Fitting a nanobody to a bacterial acylphosphatase

An arginine sits on a helix of this bacterial acylphosphatase, just past a glycine-rich loop and right beside a tyrosine. Charge, exposed backbone and an aromatic ring all lie close together here, and we follow a 120-residue nanobody as its side chains are swapped against that surface. The structures and outcomes are all computed, so however reasonable an effect on binding looks, it remains a prediction.

The target: MPCLHCIVEGRVQGVGFRYFAENQALALGLSGWVRNLRDGSVETEAEGPREALEQYLAALRRGPAFARVSALRETWSEAEGRLQGFRVERTL

The starting nanobody: EVQLVESGGGLVQAGGSLRLSCAASGFTLSTYGAYWYRQAPGKEREWVAAISVDGGTNYADSVKGRFTISRDNSKNTVYLQMNSLKPEDTAVYYCNVEGDARLGPGDDYWGQGTQVTVSS

Modelled complex:
């Protein structure tokens, strides 16, 4: 089962990005997390079916209405099965 | 300490109006994006409306044209004007603000919620 890791850059904090990402992930049945980073980026990791992860990735590239995604770094890996549910994590 | 306190909820008949308020204390609201969410029993929390630091607004399709988000920075308060209410708008409404980590602590702040009940 694949795992997707993303760093999302741009005007992506203070615009509801994390809760947008959470809603997308829950609707797609994905497990994982999303958080703000202190450099202004958003970091997320999700596990699930490849098709659902591709839809999640597409949603991240669009972002919520006030976001401006200038770059997104994606990394694909094999899921370790540790992630349960999807949650917003505290800023690191 | 930081608080968000929602008020203005209540029981209203379909077609009616309510104005929700979200008063912030312990921080300056003008540096944050502000959001309204709602959660009906047994459902996921759903985004309703947003107002950016720059004053831009956006709405969920289900409320567009009926709800208006606004902000009064002199009162440190965000509002949600809800018109033409429907029974499906029944939910607990939550105020949320999100900081930008580059501009402040970057933490989320949530209110405790205010109940809106729309009877048919």
């Amino acid at each position: 089962m694949p795992c997707l890791h993303c760093i999302v850059e741009g005007r992506v904090q203070g615009v509801g990005f994390r809760y947008f990402a959470e809603n997308q992930a829950l609707a797609l049945g994905l497990s994982g997390w999303v958080r703000n980073l202190r450099d202004g980026s958003v970091e997320t990791e999700a596990e699930g079916p490849r098709e659902a992860l591709e839809q999640y990735l597409a949603a991240l590239r669009r972002g919520p209405a006030f976001a401006r995604v200038s770059a997104l770094r994606e990394t694909w890996s094999e899921a370790e099965g540790r992630l349960q549910g999807f949650r917003v994590e505290r800023t690191l | 300490e930081v608080q968000l306190v929602e008020s203005g909820g209540g029981l209203v008949q379909a077609g009616g109006s309510l104005r929700l308020s979200c008063a912030a204390s312990g921080f300056t609201l003008s540096t944050y994006g502000a959001y309204w969410y709602r959660q009906a029993p047994g459902k996921e929390r759903e985004w309703v409306a947003a107002i950016s630091v720059d004053g831009g607004t956006n709405y969920a399709d289900s409320v567009k044209g009926r709800f208006t988000i606004s902000r009064d920075n002199s009162k440190n308060t965000v509002y949600l004007q809800m018109n033409s209410l429907k029974p499906e708008d029944t939910a607990v409404y939550y105020c949320n603000v999100e900081g930008d980590a580059r501009l402040g602590p970057g933490d989320d702040y949530w209110g405790q919620g205010t109940q809106v009940t729309v009877s048919s």

Positions count straight along each chain, with no antibody numbering scheme. Every swap is made in the binder, on the running best, and is carried forward only if the design improves on it.

We begin in CDR3 with E to R at position 98. The starting nanobody has no reliable pose, so the glutamate has no contacts to describe. For this variant, we'd expect binding to be weaker than the starting design's. The pose stays uncertain with the charge reversed, leaving no contacts to explain the drop.

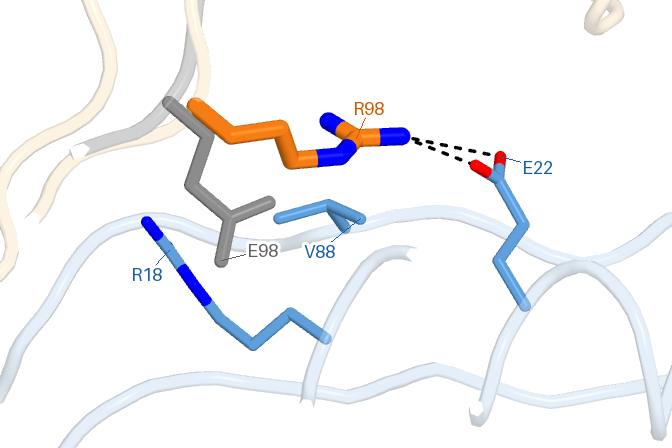
E to R at position 98 near target R18, E22 and V88, with the old binder laid onto the new pose, the old side chain gray, the new one orange and target residues blue. These views use one predicted model apiece and draw its polar contacts as dashes; a bond that most other predictions lack is treated as absent in the text.

The next design tries E to Q at position 98, replacing the same unplaced glutamate. This swap improves predicted affinity and becomes the running best. A credible pose appears, with Q98 resting against target G14 and Y19 and hydrogen bonding to the backbone of G16. A neutral amide can both donate and accept hydrogen bonds, which may suit this loop better than either charge tried.

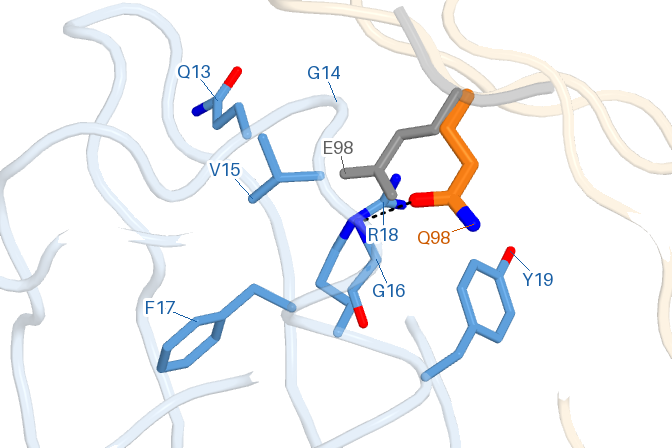
E to Q at position 98, with the target stretch from Q13 to Y19.

Two swaps come together: Y to W at position 35 in CDR1, and S to L at position 52 in CDR2. The tyrosine lies against target V15 and G16 and hydrogen bonds to the backbone from G14 to G16, while the serine has no consistent contact. The pair is predicted to be favorable for binding, and both are kept. W35 gives up those hydrogen bonds but still covers V15 and G16, and both new residues meet target F66. Burying that ring probably pays for the loss, though we can't divide the credit.

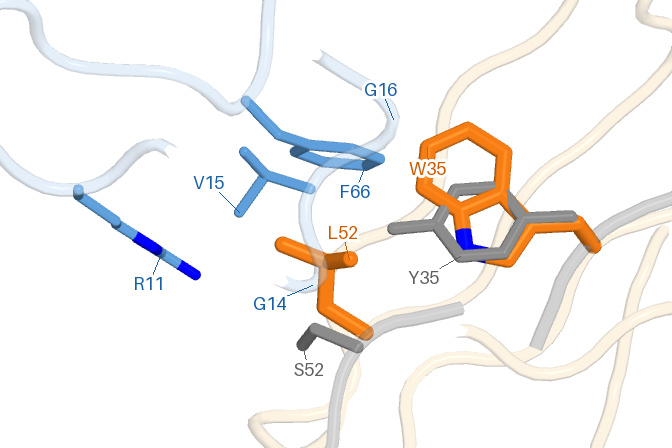
Y to W at position 35 and S to L at position 52, with target R11, G14, V15, G16 and F66.

Back in CDR3 comes D to Q at position 108. The aspartate forms a salt bridge with target R18 and a hydrogen bond with Y19. The modelled affinity trails that of the running best. Q108 only grazes target R18 and V88, and binder Q98 loses Y19. New backbone hydrogen bonds from binder G99 to target R18 and N36 apparently cannot replace the charge pair.

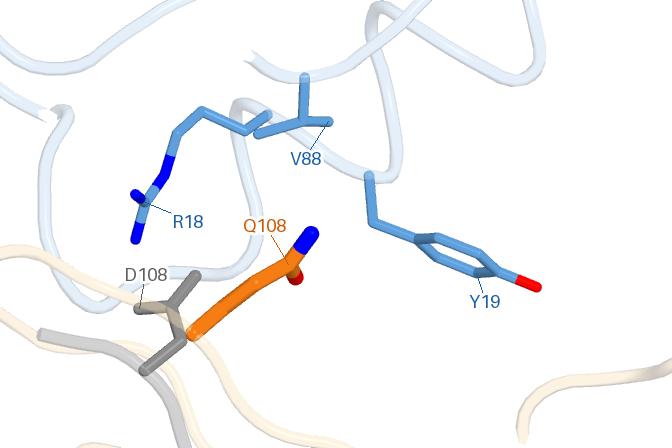
D to Q at position 108, with target R18, Y19 and V88.

The next design combines A to L at position 50 with G to Y at position 99. The alanine, in CDR2, touches target F66, and the glycine makes a backbone-to-backbone hydrogen bond with target G14. We'd expect binding to be weaker than the running best's. L50 still meets F66, but Y99 trades G14 for a backbone hydrogen bond to target N36 and contact with T91, and binder G106 loses its bond to T91. Added bulk at either position could be responsible.

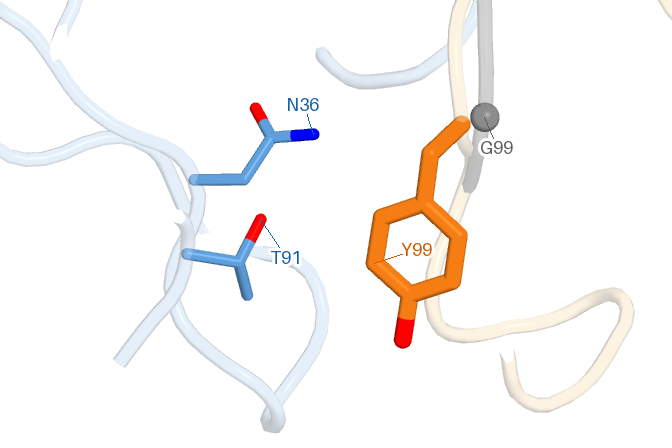
G to Y at position 99, with target N36 and T91.

A to L at position 50 returns, now with R to S at position 102. The alanine sits against target F66, and the CDR3 arginine lies along target D39 and G40. Together the swaps weaken predicted affinity, and the pose becomes unreliable. The leucine is common to this design and the previous one, which makes it a suspect, but losing the arginine's long side chain may also matter.

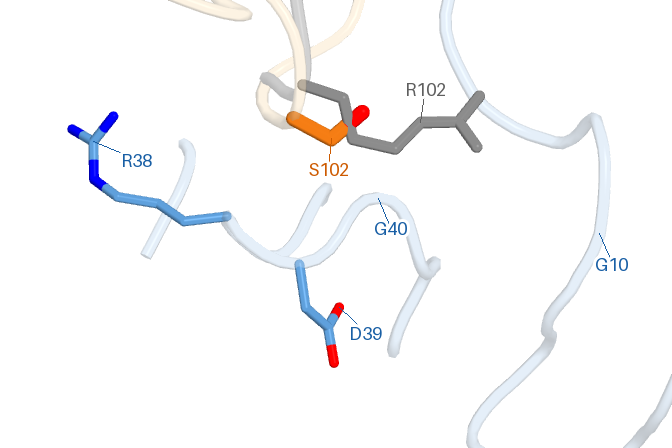
R to S at position 102, with target G10, R38, D39 and G40.

Now G to S at position 99 is tried alone, replacing the glycine whose backbone bonds to target G14. The swap is computed to be favorable for binding and is carried forward. S99 itself only brushes target Q13, G14 and N36, but other binder residues gain: Q98 packs against G14, the G106 backbone bonds to N36, and D107 bonds to the backbone of target T91. Serine may help by steadying CDR3 without adding much bulk.

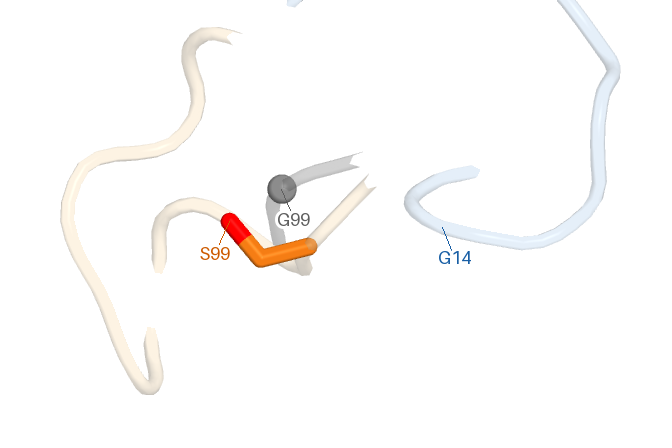
G to S at position 99, with target G14.

Next are G to H at position 106 and D to E at position 108. The glycine's backbone hydrogen bonds to target N36 and T91, while the aspartate pairs with target R18 and both bonds to and packs against Y19. The predicted affinity far exceeds that of the running best, so both swaps stay. E108 keeps the aspartate's contacts, and H106 has no lasting contact. Elsewhere in the binder, R45 gains Y19, D107 trades its bond to the T91 backbone for one to N36 while packing against T91, and E44 loses target L26. Glutamate's extra reach may let the loop sit better, but neither swap is isolated.

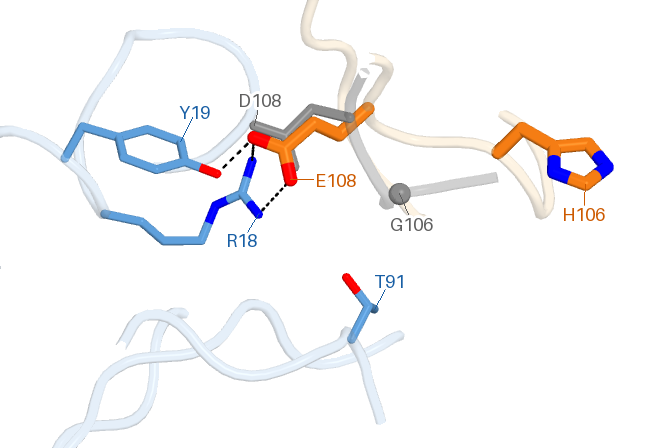
G to H at position 106 and D to E at position 108, with target R18, Y19 and T91.

T to E at position 57 is paired with S to M at position 99. The CDR2 threonine skims target F66, and the serine skims target Q13, G14 and N36. We'd expect this variant to bind more weakly than the running best. Both new residues make the same faint contacts as the old. Binder D107 gains a salt bridge to target R18, while binder W110 loses a hydrogen bond to Y19, a trade that doesn't clearly explain the result.

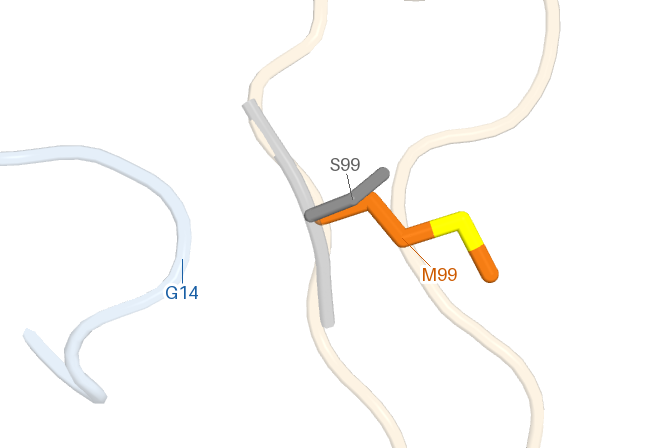
S to M at position 99, with target G14.

A to V at position 50 changes only the alanine that touches target F66. This greatly weakens predicted affinity. V50 has no steady hold on the target, and binder R45 and Q98 lose target Y19 and G14 respectively. Taken with the leucine designs, this suggests that a larger side chain here disturbs the way the binder sits around F66.

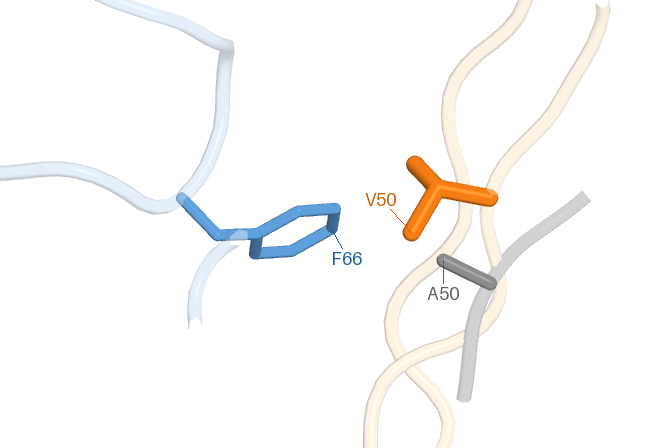
A to V at position 50, with target F66.

Then comes E to I at position 108, where the glutamate engages both target R18 and Y19. The swap is predicted to be highly unfavorable for binding, and no trustworthy pose remains. Isoleucine offers neither a charge nor a side-chain hydrogen bond. As with glutamine, losing the acid opposite R18 is the likely cost.

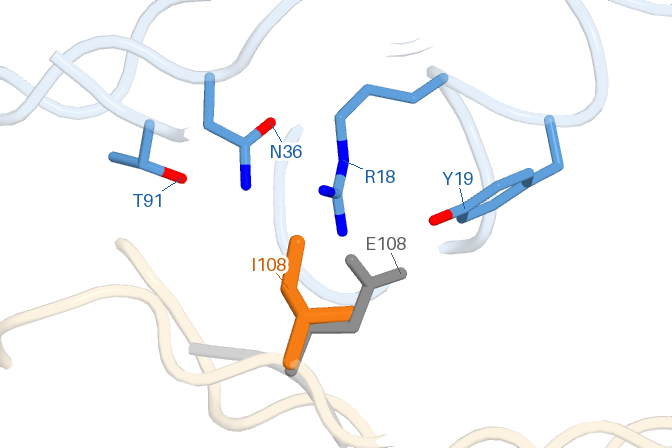
E to I at position 108, with the variant laid onto the earlier design's pose beside target R18, Y19, N36 and T91.

V to I at position 53 alters a CDR2 residue with no regular target contact. The computed affinity roughly equals that of the running best, so valine stays. The isoleucine doesn't engage the target either, and its extra carbon presumably has nothing there to bury.

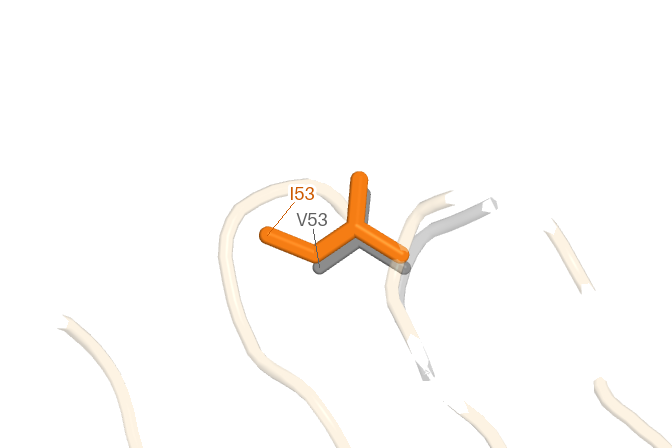
V to I at position 53, with no target residue near enough to draw.

The next design makes N to I at position 58 and N to V at position 96. The first asparagine packs against target F66, and the second only just reaches target Y19. We'd expect binding to be far weaker than the running best's, and the pose is no longer dependable. Both swaps replace a polar amide with a branched hydrophobic group. Either might fit poorly, even with an aromatic neighbor.

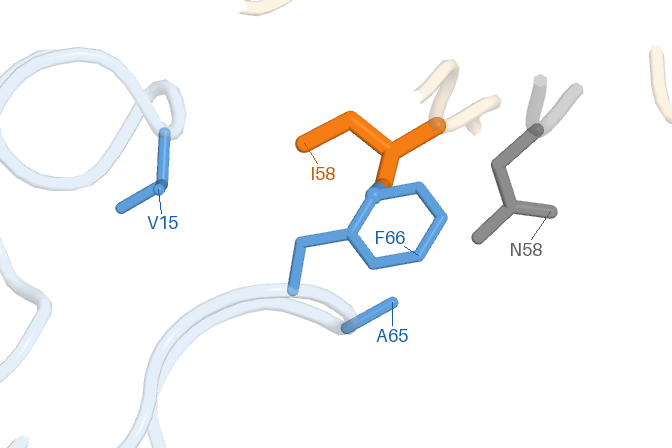
N to I at position 58, with target V15, A65 and F66.

Within CDR3, S to D at position 99 comes with P to I at position 105. The serine lightly touches target Q13, G14 and N36, and the proline's backbone hydrogen bonds to target R38. The pair sharply weakens predicted affinity and leaves no convincing pose. A new charge beside the target's loop could be at fault, as could the loss of proline's rigidity.

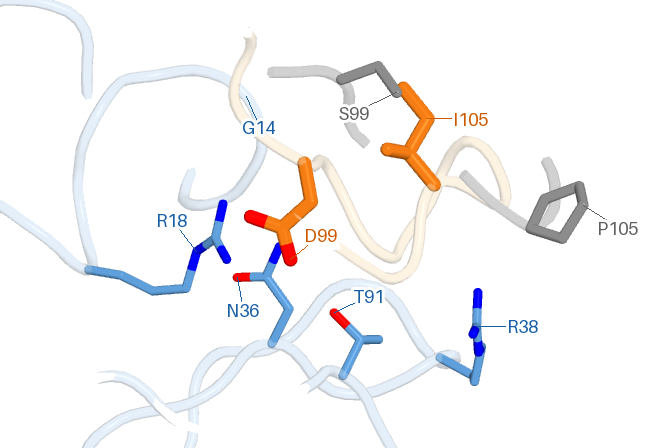
S to D at position 99 and P to I at position 105, with the variant laid onto the earlier design's pose beside target G14, R18, N36, R38 and T91.

P to V at position 105 replaces that same proline, with its backbone bond to target R38, on its own. It is modelled as strongly unfavorable for binding. The pose shifts, V105 finds no stable contact, and binder D107 stops packing against target T91. Proline's ring probably holds CDR3 in shape, which could account for the previous design too.

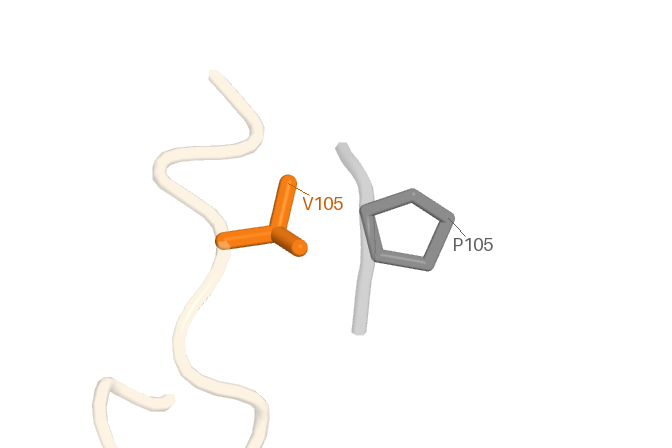
P to V at position 105, with the old binder laid onto the new pose and no target residue near enough to draw.

Next, A to V at position 101 accompanies E to D at position 108. The alanine's backbone bonds to target Q13, and the glutamate holds target R18 and Y19. The expected affinity trails that of the running best. V101 keeps its bond and adds packing against target Q13 and R38, and D108 keeps the glutamate's contacts. However, binder R45 loses Y19 and binder D107 loses its bond to target N36. Both contacts arrived with the design that introduced E108, hinting that the longer acid supports them, though the valine may contribute to the drop.

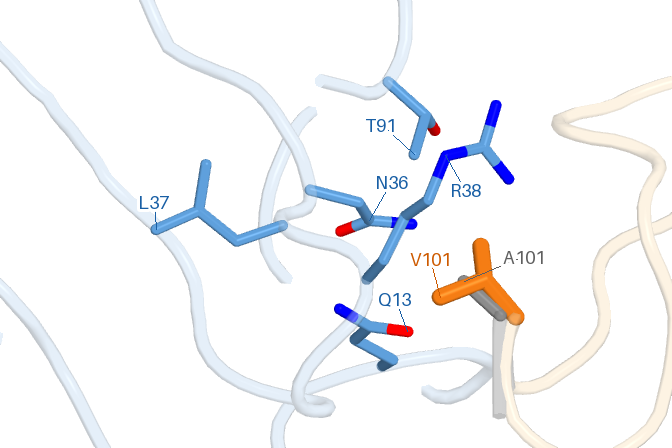
A to V at position 101, with target Q13, N36, L37, R38 and T91.

In CDR1, G to S at position 33 replaces a glycine with no persistent target contact. We'd expect binding to be stronger than the running best's, and the swap is kept. S33 hydrogen bonds to the backbone of target G14. Binder W35 gives up G14 in favor of target F66, E44 regains target L26, and Q98 loses target Y19. The likely benefit is a small hydroxyl reaching backbone that the target's glycine leaves exposed.

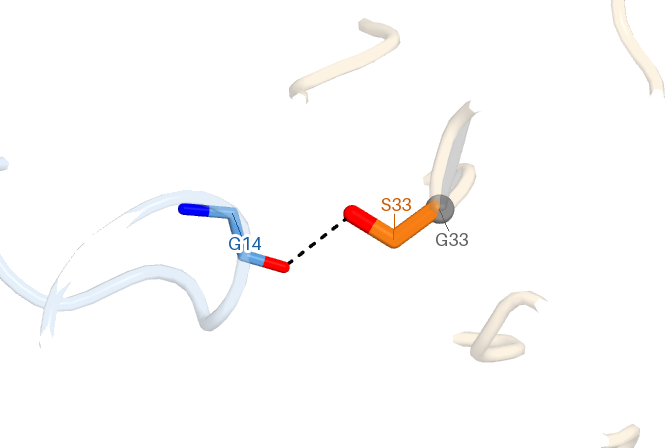
G to S at position 33, with target G14.

S to T at position 33 is then combined with G to V at position 104. The serine bonds to target G14, and the glycine just grazes target R38. The pair leaves predicted affinity about as it is, and neither swap is adopted. T33 keeps the bond to the G14 backbone, while V104 has no steady contact. Either hydroxyl side chain seems able to do the job at position 33.

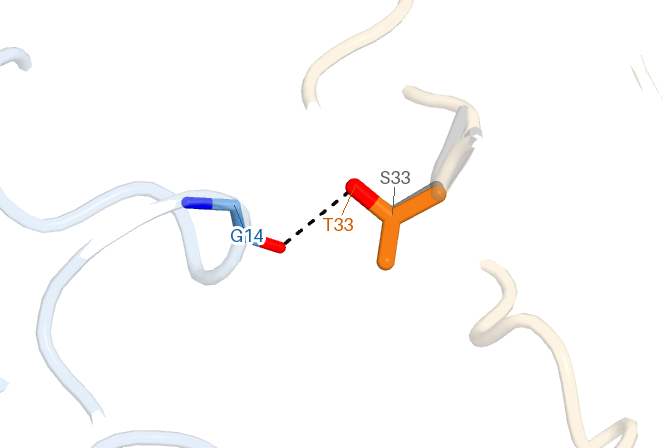
S to T at position 33, with target G14.

Another design pairs S to T at position 33 with W to V at position 35. The serine bonds to the backbone of target G14, and the tryptophan spans target V15, G16 and F66. This is predicted to be very unfavorable for binding, with no reliable pose. Since threonine was tolerated in the previous design, the likelier cause is valine, which is much too small to cover the same surface.

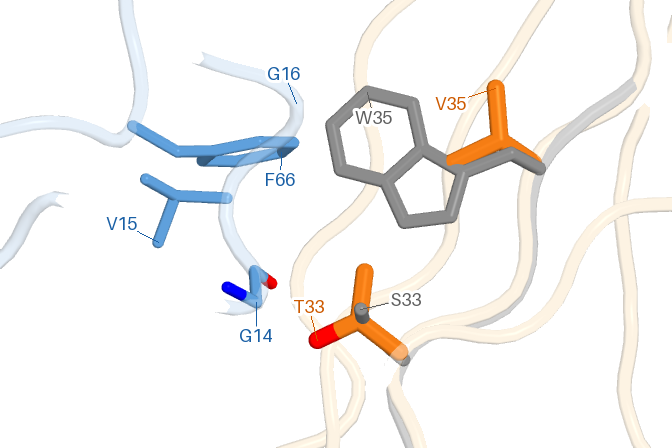
S to T at position 33 and W to V at position 35, with the variant laid onto the earlier design's pose beside target G14, V15, G16 and F66.

The best design overall carries S33, W35, L52, Q98, S99, H106 and E108. It has a confidently modelled interface and is predicted to bind far better than the start.

Its sequence: EVQLVESGGGLVQAGGSLRLSCAASGFTLSTYSAWWYRQAPGKEREWVAAILVDGGTNYADSVKGRFTISRDNSKNTVYLQMNSLKPEDTAVYYCNVQSDARLGPHDEYWGQGTQVTVSS

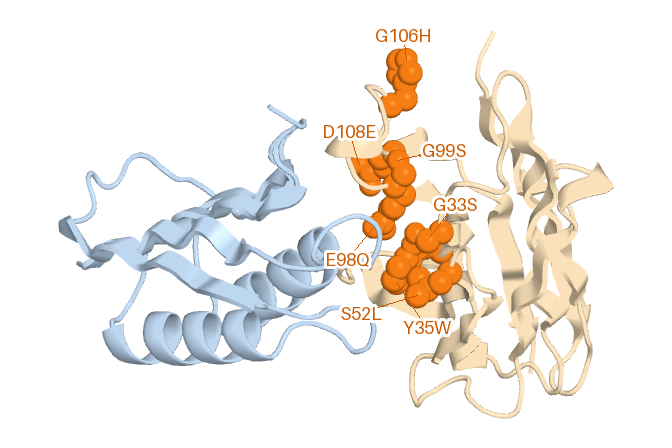
The whole final complex, with the target pale blue, the binder pale orange and the side chains that differ from the start as orange spheres.

So what does this target want? At its helix, the predictions favor an acid at binder position 108, probably glutamate, to pair with target R18 and hydrogen bond to Y19. Binder framework residues Y37, R45 and W110 also surround Y19, and R45 forms a salt bridge with target E22. Along the target's G14 to G16 loop, they favor neutral polar groups that reach backbone: a hydroxyl at binder position 33 and glutamine at 98. Around target F66, they favor a broad ring at binder position 35 and a small alanine at 50, alongside L52 and N58.

In CDR3, the predictions favor serine at 99 and proline at 105, which seem to shape the loop so that binder A101 meets target Q13, R102 meets D39 and G40, and D107 meets N36 and T91. They argue against removing the acid at 108, charging position 98, enlarging 50, shrinking 35 or replacing the proline. Larger side chains at 99 and hydrophobic ones at 58 and 96 also look risky, though they were only tried in pairs.